Changing an antibody against a DsrH/TusB family protein

The target is a DsrH/TusB family sulfur metabolism protein from Methylicorpusculum: MLHLVFESSPEPIVLERIDKGDDVVFIGMSVQRLISQAFKEKIRGLSKEIKWYALQDALLIHGIQPSEFPDNIEVIGYLDLIRLTTVNEVIHSWS

The starting antibody Fv, with heavy and light chains each numbered sequentially: VH: QVQLVQSGAEVRKPGASVKVSCKASGDTSTDYLISWVRQAPGQGLEWMGSIDPVYGAAAYAQKFQGRVTITADESTSTAYMELSSLRSEDTAIYYCARQVILAHPLPSWGKGTLVTVSS VL: DIQMTQSPSTLSASIGDRVTITCRASEGINIKVAWYQQKPGKAPKLLIYKASTLESGAPSRFSGSGSGTDFTLTISSLQPDDFATYYCQQTLIEFLTFGGGTKLEIK

Folding the sequences together gives this model.
């Protein structure tokens, strides 16, 4: 399952609904979550089979450098995002 | 194993356009983008852009935005790069390569197409 | 854009030498670096990705290291087949950039 996370507010429901093998992409204001210590602690306790991504354009708009967030979060571009949306049969958007 | 077969050498005058083809044969996995990288004589490698050959979406280096068009025909497993408004400094070898999605290295390359721009 | 600065631009060495080539990124890229070998008249060949992972079929005398902004390609004992030009590439983002290259020549 692909999770597209737009909301900047923490959503306990989003993190509780993620399962092993899911892809999670932070888009828009939600990239501000990546530098939160509380979020960093939360994702350390989740399955290592969850794949975490952040959209580069969102990082640039919000002035976030890759060195400021966990190294298991991959930076992706527009072509990568399109491919993620096409290889996942189920897509859920969180706002 | 994939083979990337490129079209033959081209000669053009300044101001013209050139279109280079890249046909994938063998391993036809859809887990790759096709990237275009050029190399002027005695110079380094310069990325021009990439395309998703399944969905036709392309990304371009800022330097080439407005002059380069990258397209793909999935039915023939062929990508194309067209460069317009040619200048003498566009004389180069033009490579196509498979780009790994999400990870971005280039594990497979075509042999290159020499494009010469001369007055 | 993320610039990759490669040094030296030219390196002379003898067979059997230990050779190091460096690459510096303009900003932190974690381990998102690939290294390529290019021989005259040939396309580049992927040697290393993720800074230190050797590509299948590449000789074990090649190794990579580094994290953040500073990266190194090492050839432990130079062989005749290793005289070529070497390029680093950032792989952090889909907008690819390469180092300027290091030409490795016979001393």
């Amino acid at each position: 399952m692909l999770h597209l996370v737009f909301e900047s507010s923490p959503e306990p429901i989003v993190l509780e609904r993620i399962d092993k093998g899911d892809d999670v992409v932070f888009i828009g204001m939600s990239v501000q979550r990546l530098i939160s210590q509380a979020f960093k602690e939360k994702i350390r306790g989740l399955s290592k089979e969850i794949k975490w991504y952040a959209l580069q354009d969102a990082l640039l708009i919000h002035g976030i450098q890759p060195s400021e967030f966990p190294d298991n979060i991959e930076v992706i571009g527009y072509l990568d995002l399109i491919r993620l949306t096409t290889v996942n049969e189920v897509i859920h958007s969180w706002s | 194993q994939v083979q990337l077969v490129q079209s033959g050498a081209e000669v053009r005058k300044p101001g013209a356009s050139v279109k280079v083809s890249c046909k994938a044969s063998g391993d036809t996995s859809t887990d790759y983008l096709i990237s275009w990288v050029r190399q002027a004589p005695g110079q380094g490698l310069e990325w021009m852009g990439s395309i998703d050959p399944v969905y036709g979406a392309a990304a371009y280096a800022q330097k080439f935005q407005g002059r380069v068009t990258i397209t793909a025909d999935e039915s023939t497993s062929t990508a194309y790069m067209e460069l317009s408004s040619l200048r003498s400094e566009d004389t180069a070898i033009y490579y196509c390569a498979r780009q790994v999605i999400l990870a971005h290295p280039l594990p497979s390359w075509g042999k290159g197409t020499l494009v010469t721009v001369s007055s | 854009d993320i610039q990759m600065t490669q040094s030296p631009s030219t390196l002379s060495a003898s067979i059997g030498d230990r050779v190091t080539i460096t690459c510096r990124a303009s900003e932190g890229i974690n381990i998102k670096v690939a290294w390529y070998q290019q021989k005259p008249g040939k396309a580049p060949k992927l040697l290393i990705y993720k800074a230190s992972t050797l590509e299948s079929g590449a000789p074990s005398r090649f190794s990579g290291s580094g994290s953040g902004t500073d990266f190194t390609l090492t050839i432990s004992s130079l062989q005749p087949d290793d005289f070529a030009t070497y390029y680093c590439q950032q792989t952090l983002i889909e907008f690819l950039t390469f180092g300027g290259g290091t030409k490795l020549e016979i001393k």

All structures and outcomes here come from computation, and none has been measured.

The first mutant changes heavy Leu102 to Met and light Leu92 to Ile. Leu102, in CDR-H3, lies against the target's Tyr53, Ile76, Asp80 and Leu84, while Leu92, in CDR-L3, meets target Pro66 and Val75. Predicted binding is about the same, so the start remains the working design. Met loses Tyr53 and Ile76 but keeps a backbone hydrogen bond to Asp80, which may matter more. Ile touches what Leu did.

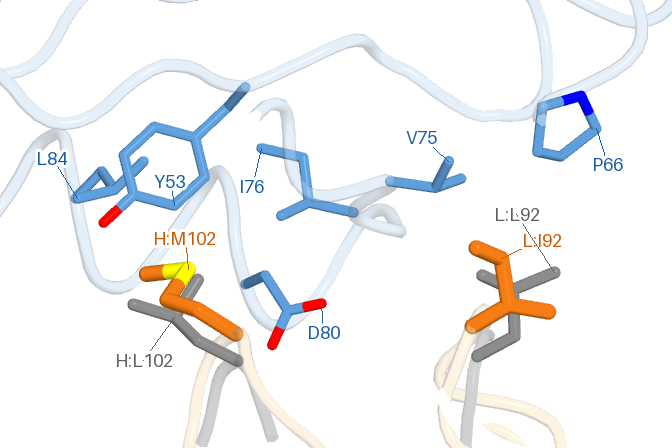
Heavy Leu102 to Met and light Leu92 to Ile near target Asp80, Leu84, Pro66 and Val75, with old side chains gray, new ones orange and target residues blue. The close-ups each come from a single predicted structure, whose polar contacts are dashed; the text counts only contacts that most of the models share.

Next come heavy Leu102 to Lys and light Ile93 to Leu, where Ile93 rests on target Gln56. Predicted binding holds steady, and neither change is kept. Lys hydrogen-bonds to target Tyr53 and retains the backbone bond, while Leu still meets Gln56. Position 102 apparently tolerates a charge.

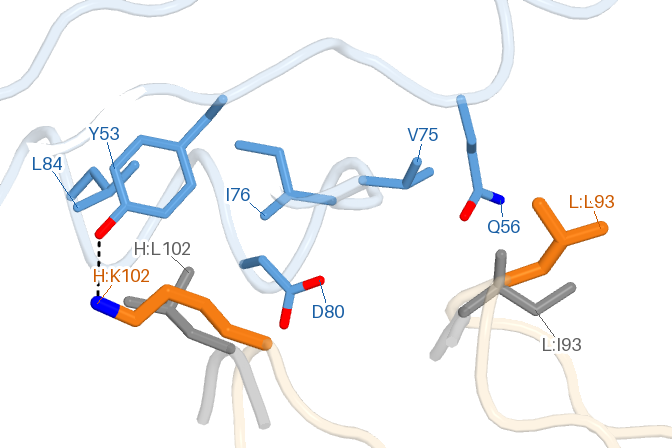
Heavy Leu102 to Lys and light Ile93 to Leu, with target Tyr53, Gln56 and Asp80.

Light Leu92 to Ile is then tried alone, beside target Pro66 and Val75. With predicted binding essentially unchanged, Leu stays. Ile covers the same nonpolar patch, which seems to accept either shape.

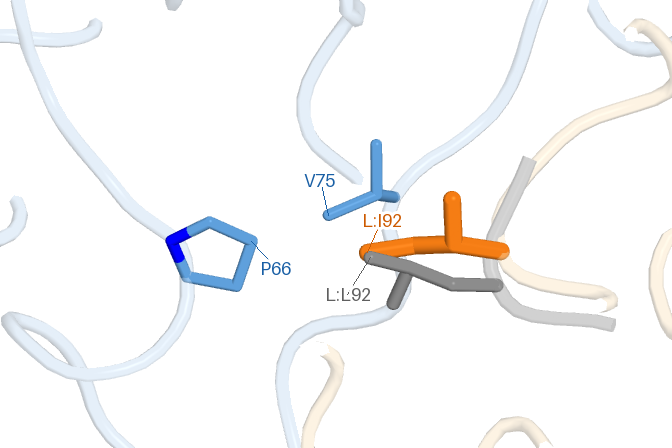
Light Leu92 to Ile, with target Pro66 and Val75.

Another mutant combines light Leu92 to Glu with heavy Ser50 to Arg, replacing a CDR-H2 residue that only grazes target Leu79. Predicted binding is far weaker, and both are discarded. The complex cannot be modelled reliably, so the new contacts are unknown. Glu may be a poor match for the nonpolar patch, or Arg may lack room.

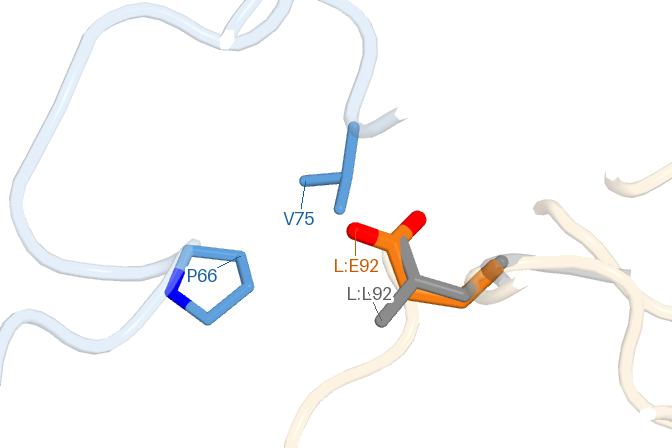
Light Leu92 to Glu, laid onto the earlier design's pose, with target Pro66 and Val75.

Heavy Ala57 to Gln comes with heavy Ile101 to Tyr. Ala57 hardly reaches target Leu79 and Ile82, and Ile101 leans on target Arg83. The pair gives weaker predicted binding and is dropped. Gln reaches Ile82, and Tyr spreads over Asp80, Arg83 and Leu84, but light Glu94 loses its hydrogen bond to the Asp80 backbone. The added bulk may shift the fit despite making more contact.

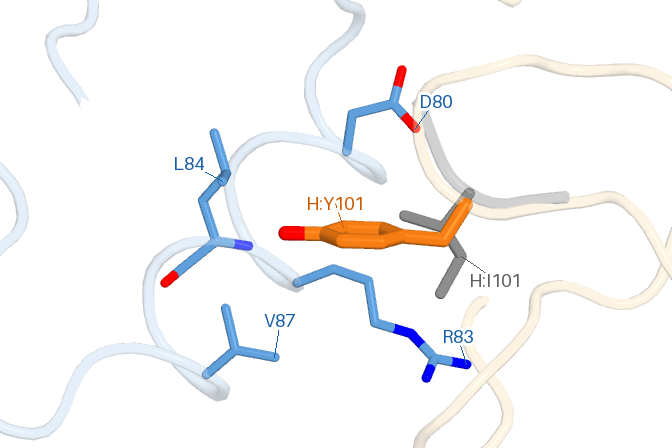
Heavy Ile101 to Tyr, with target Asp80, Arg83 and Leu84.

Heavy Leu102 to Tyr, at the site over target Tyr53 and Leu84, is paired with light Asn30 to Arg, in CDR-L1, where Asn just brushes target Asp71. Predicted binding is stronger, and this becomes the working design. Tyr keeps most of Leu's contacts. Arg forms a salt bridge with Asp71, lies against Pro66 and Phe69, and hydrogen-bonds to the backbone of Pro66, Pro70 and Ile73. Its long, positive side chain plausibly suits this acidic loop, though the pairing leaves the credit uncertain.

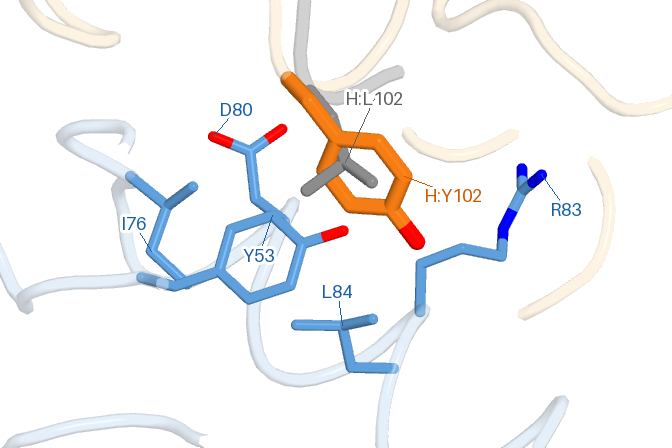
Heavy Leu102 to Tyr, with target Tyr53, Ile76, Asp80 and Leu84.

The next changes are heavy Asp31 to Tyr and heavy Ile51 to Phe, at residues that scarcely touch target Arg83 and Leu79, respectively. Far weaker predicted binding rules the pair out. No dependable pose emerges to explain it, though the rings might distort the heavy loops, or the loss of a negative charge near Arg83 might hurt.

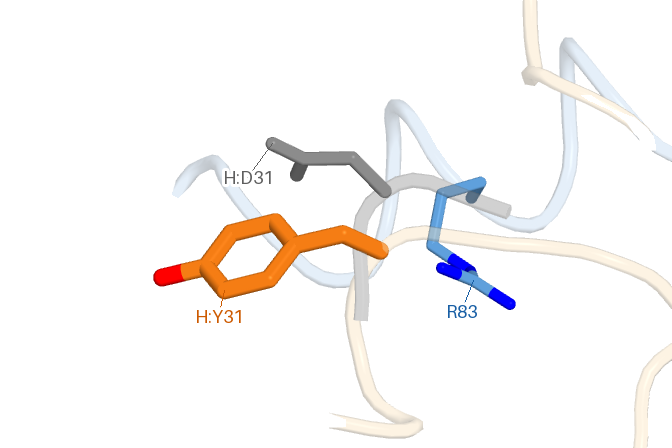
Heavy Asp31 to Tyr, with target Arg83.

Heavy Tyr102 to Arg replaces the ring resting on target Tyr53, Asp80 and Leu84. Predicted binding is comparable, so Tyr stays. Arg trades Leu84 for Ile76 and keeps the backbone bond to Asp80, again suggesting that this side chain matters little.

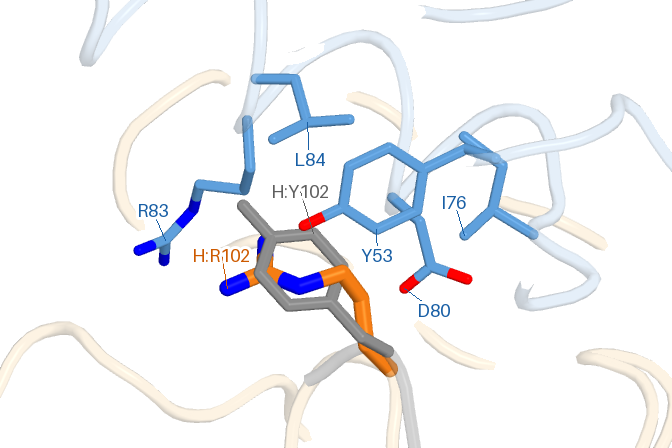
Heavy Tyr102 to Arg, with target Tyr53, Ile76, Asp80 and Leu84.

At the same site, heavy Tyr102 to Phe joins light Phe95 to Trp, where Phe95 makes only glancing contact with target Gln56. The mutant has stronger predicted binding, and both changes enter the working design. Phe102 keeps Asp80 and Leu84, and the larger Trp reaches target Asp57 and Leu60. That reach may help, but Tyr53 contact is lost and light Arg30 slips off Pro66 and Phe69, so the cause is unclear.

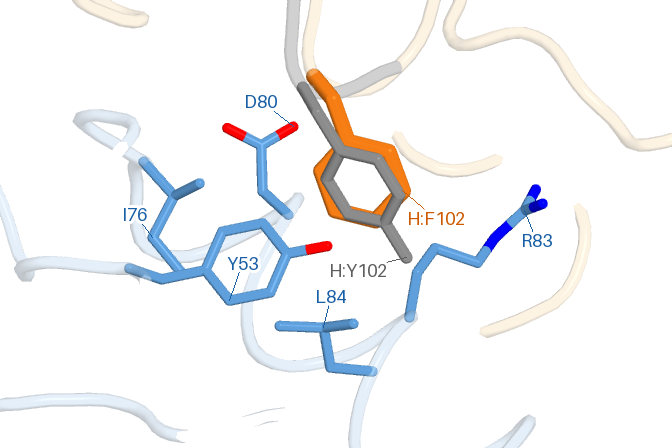
Heavy Tyr102 to Phe, with target Tyr53, Asp80 and Leu84.

Heavy His104 to Arg alters a CDR-H3 residue that hydrogen-bonds to target Asp80. Predicted binding grows stronger, and Arg is carried forward. It makes a salt bridge with Asp80 and a hydrogen bond to the target's Val75 backbone, although light Trp95 loses its hold on Asp57 and Leu60. Arg is longer than His and reliably positive, which likely suits this acidic spot.

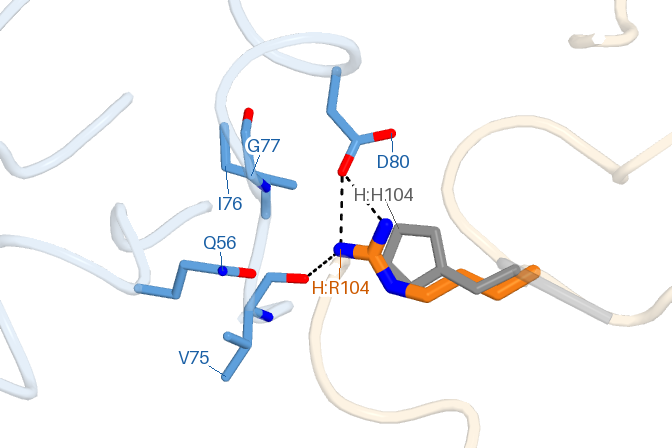
Heavy His104 to Arg, with target Val75 and Asp80.

Heavy Thr30 to Tyr is tried with heavy Ile51 to Met. Thr30 bonds to target Arg83 through the backbone, and Ile51 skims Leu79. Predicted binding barely moves, and neither is adopted. Both contacts persist, probably because a backbone bond asks little of the side chain and flexible Met can stand in for Ile.

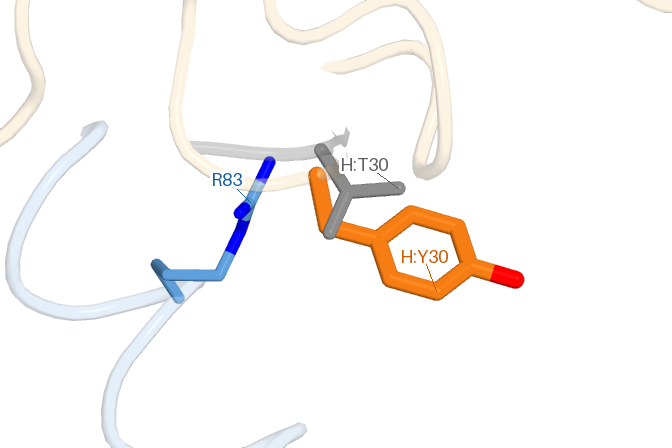
Heavy Thr30 to Tyr, with target Arg83.

Heavy Arg104 to Gln changes the residue linking target Asp80 and Val75. Here predicted binding is weaker, so Arg remains. Gln hydrogen-bonds to Asp80, as His did, but makes neither the salt bridge nor the Val75 bond. Together, the three residues suggest that charge and reach are what count.

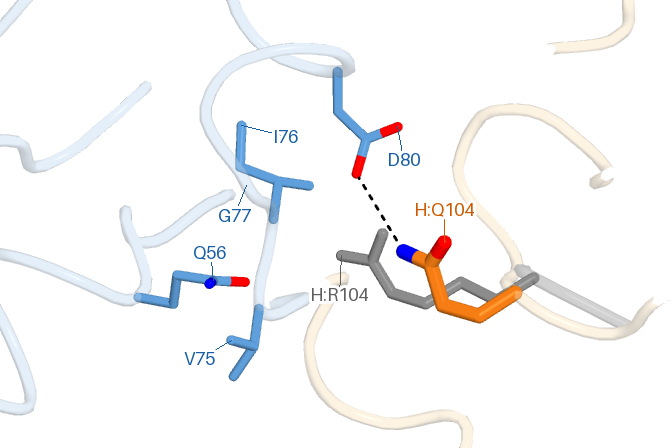
Heavy Arg104 to Gln, with target Val75 and Asp80.

Heavy Phe102 to Met accompanies light Trp95 to Phe. Phe102 sits on target Asp80 and Leu84, while Trp95 now only skirts Gln56, Asp57 and Leu60. Predicted binding is similar, and the working design stands. Met keeps those contacts and adds Tyr53, while Phe95 grazes Gln56. Neither Phe102 nor Trp95 looks essential at this stage.

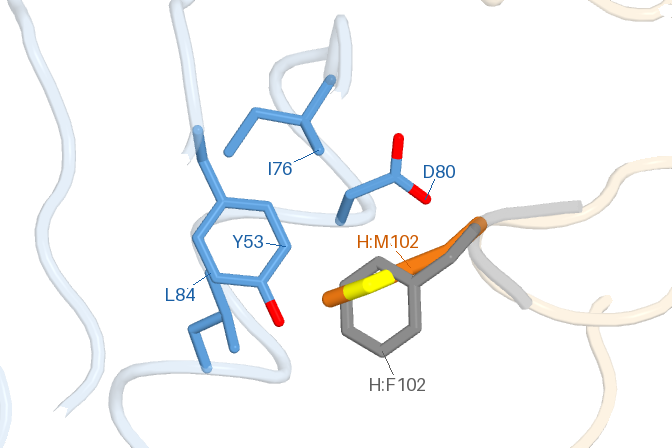
Heavy Phe102 to Met, with target Tyr53, Asp80 and Leu84.

The following mutant changes heavy Ser50 to Ala, at the fringe of target Leu79, and light Arg30 to Tyr, where Arg holds target Asp71 and the Pro70 and Ile73 backbone. Predicted binding turns weaker, and both are set aside. Ala stays peripheral, Tyr merely rests on Asp71, and heavy Tyr55 loses target Arg83 and its bond to Thr86. Losing Arg's polar contacts is a likely cause, though not an isolated one.

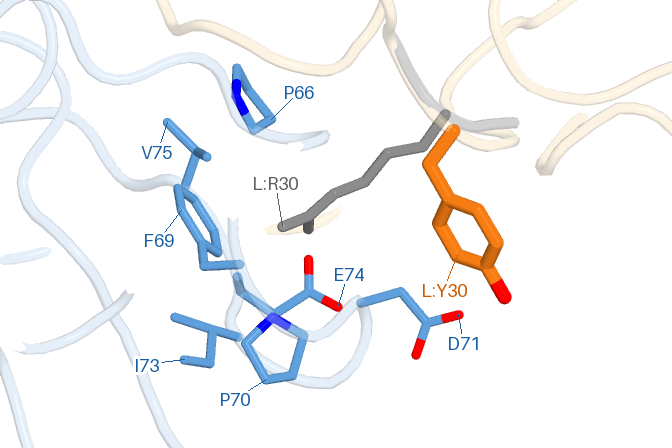
Light Arg30 to Tyr, with target Pro70, Asp71 and Ile73.

Light Arg30 to Lys, on that same loop, comes with heavy Asp52 to Gln, where Asp forms a salt bridge with target Arg83. The result is weaker predicted binding, and neither is retained. Lys preserves the Asp71 bridge, but Gln finds no lasting contact, and heavy Tyr55 again loses Arg83 and its Thr86 bond. Heavy Asp31 pairs with Arg83 instead, apparently without making up the loss.

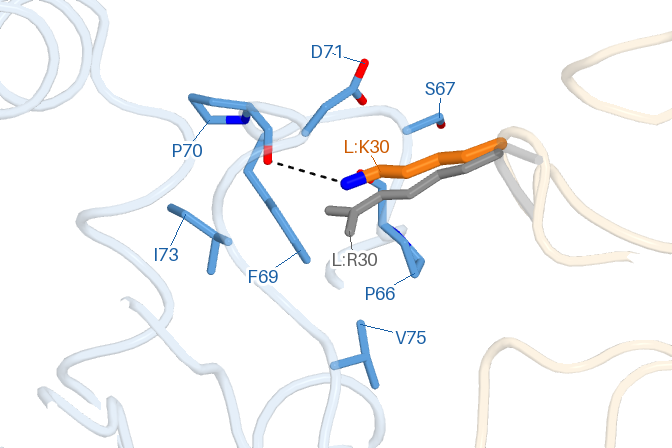
Light Arg30 to Lys, with target Pro66, Pro70 and Asp71.

Heavy Tyr55 to Asn replaces a CDR-H2 ring that lies on target Arg83 and hydrogen-bonds to Thr86. Stronger predicted binding makes this the working design. Asn keeps the Thr86 bond and touches Ile82, while heavy Val54 and Ala57 now contact Arg83 and Ile82, respectively. The smaller side chain seems to let the loop settle closer to the target's helix.

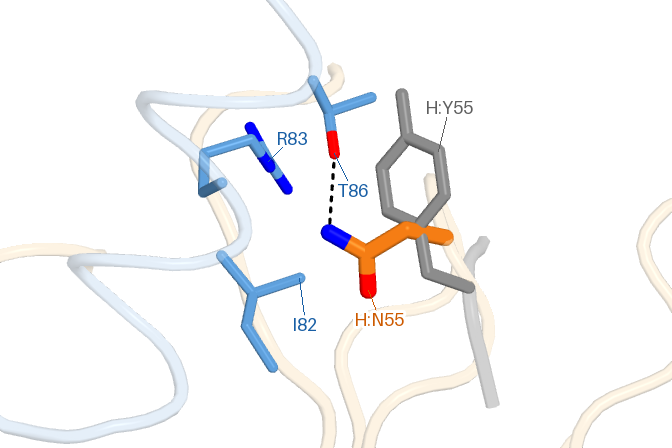
Heavy Tyr55 to Asn, with target Ile82, Arg83 and Thr86.

Heavy Asp52 to Thr, at the bridge to target Arg83, is combined with light Gly28 to Glu, at the edge of target Pro66. Predicted binding is far weaker, and both are rejected. Glu reaches Pro66 and Ser67, but the Asp52 bridge disappears, along with heavy Val54's contact with Arg83 and heavy Asn55's bond to Thr86. Asp31 again steps in, yet Asp52 appears to anchor the loop. Replacing the flexible Gly may also contribute.

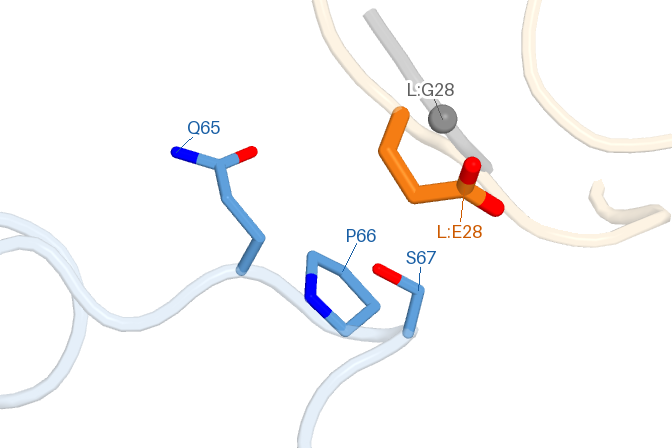
Light Gly28 to Glu, with target Gln65, Pro66 and Ser67.

The best design carries heavy Tyr55 to Asn, Leu102 to Phe and His104 to Arg, with light Asn30 to Arg and Phe95 to Trp. Its interface is modelled confidently, and its predicted binding is far stronger than at the start.

Its sequence is: VH: QVQLVQSGAEVRKPGASVKVSCKASGDTSTDYLISWVRQAPGQGLEWMGSIDPVNGAAAYAQKFQGRVTITADESTSTAYMELSSLRSEDTAIYYCARQVIFARPLPSWGKGTLVTVSS VL: DIQMTQSPSTLSASIGDRVTITCRASEGIRIKVAWYQQKPGKAPKLLIYKASTLESGAPSRFSGSGSGTDFTLTISSLQPDDFATYYCQQTLIEWLTFGGGTKLEIK

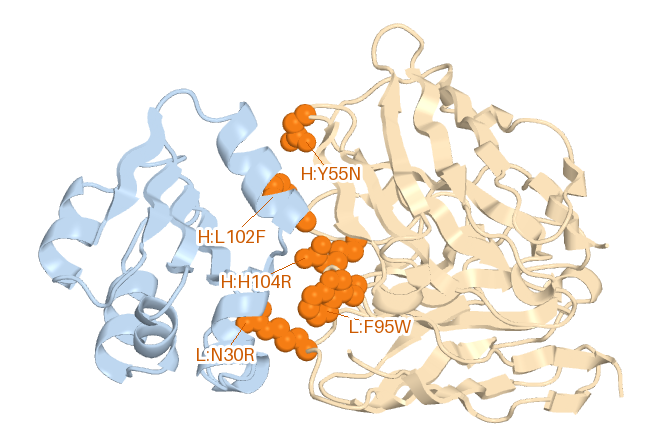
The final complex, with the target pale blue, the antibody pale orange and the changed side chains as orange spheres.

Against this target, the predictions favor matched charges: Arg at heavy 104 for target Asp80, Asp at heavy 52 for target Arg83, and Arg at light 30 for target Asp71 and its loop. Only the first was tested alone. They also favor a small hydrogen-bonding residue at heavy 55, facing target Thr86, and Leu or Ile at light 92, over target Pro66 and Val75. Heavy 102 accepts varied side chains while its backbone holds Asp80. Light Lys32, paired with target Glu74, and light Glu94, bonded to the target's Tyr78 and Leu79 backbone, also support the modelled interface but were never varied.

The predictions argue against removing the charges at heavy 52, heavy 104 or light 30. They also counsel caution with a charge at light 92 and bulky additions at heavy 31, 50, 51, 57 or 101, although those changes came in pairs and cannot be blamed individually.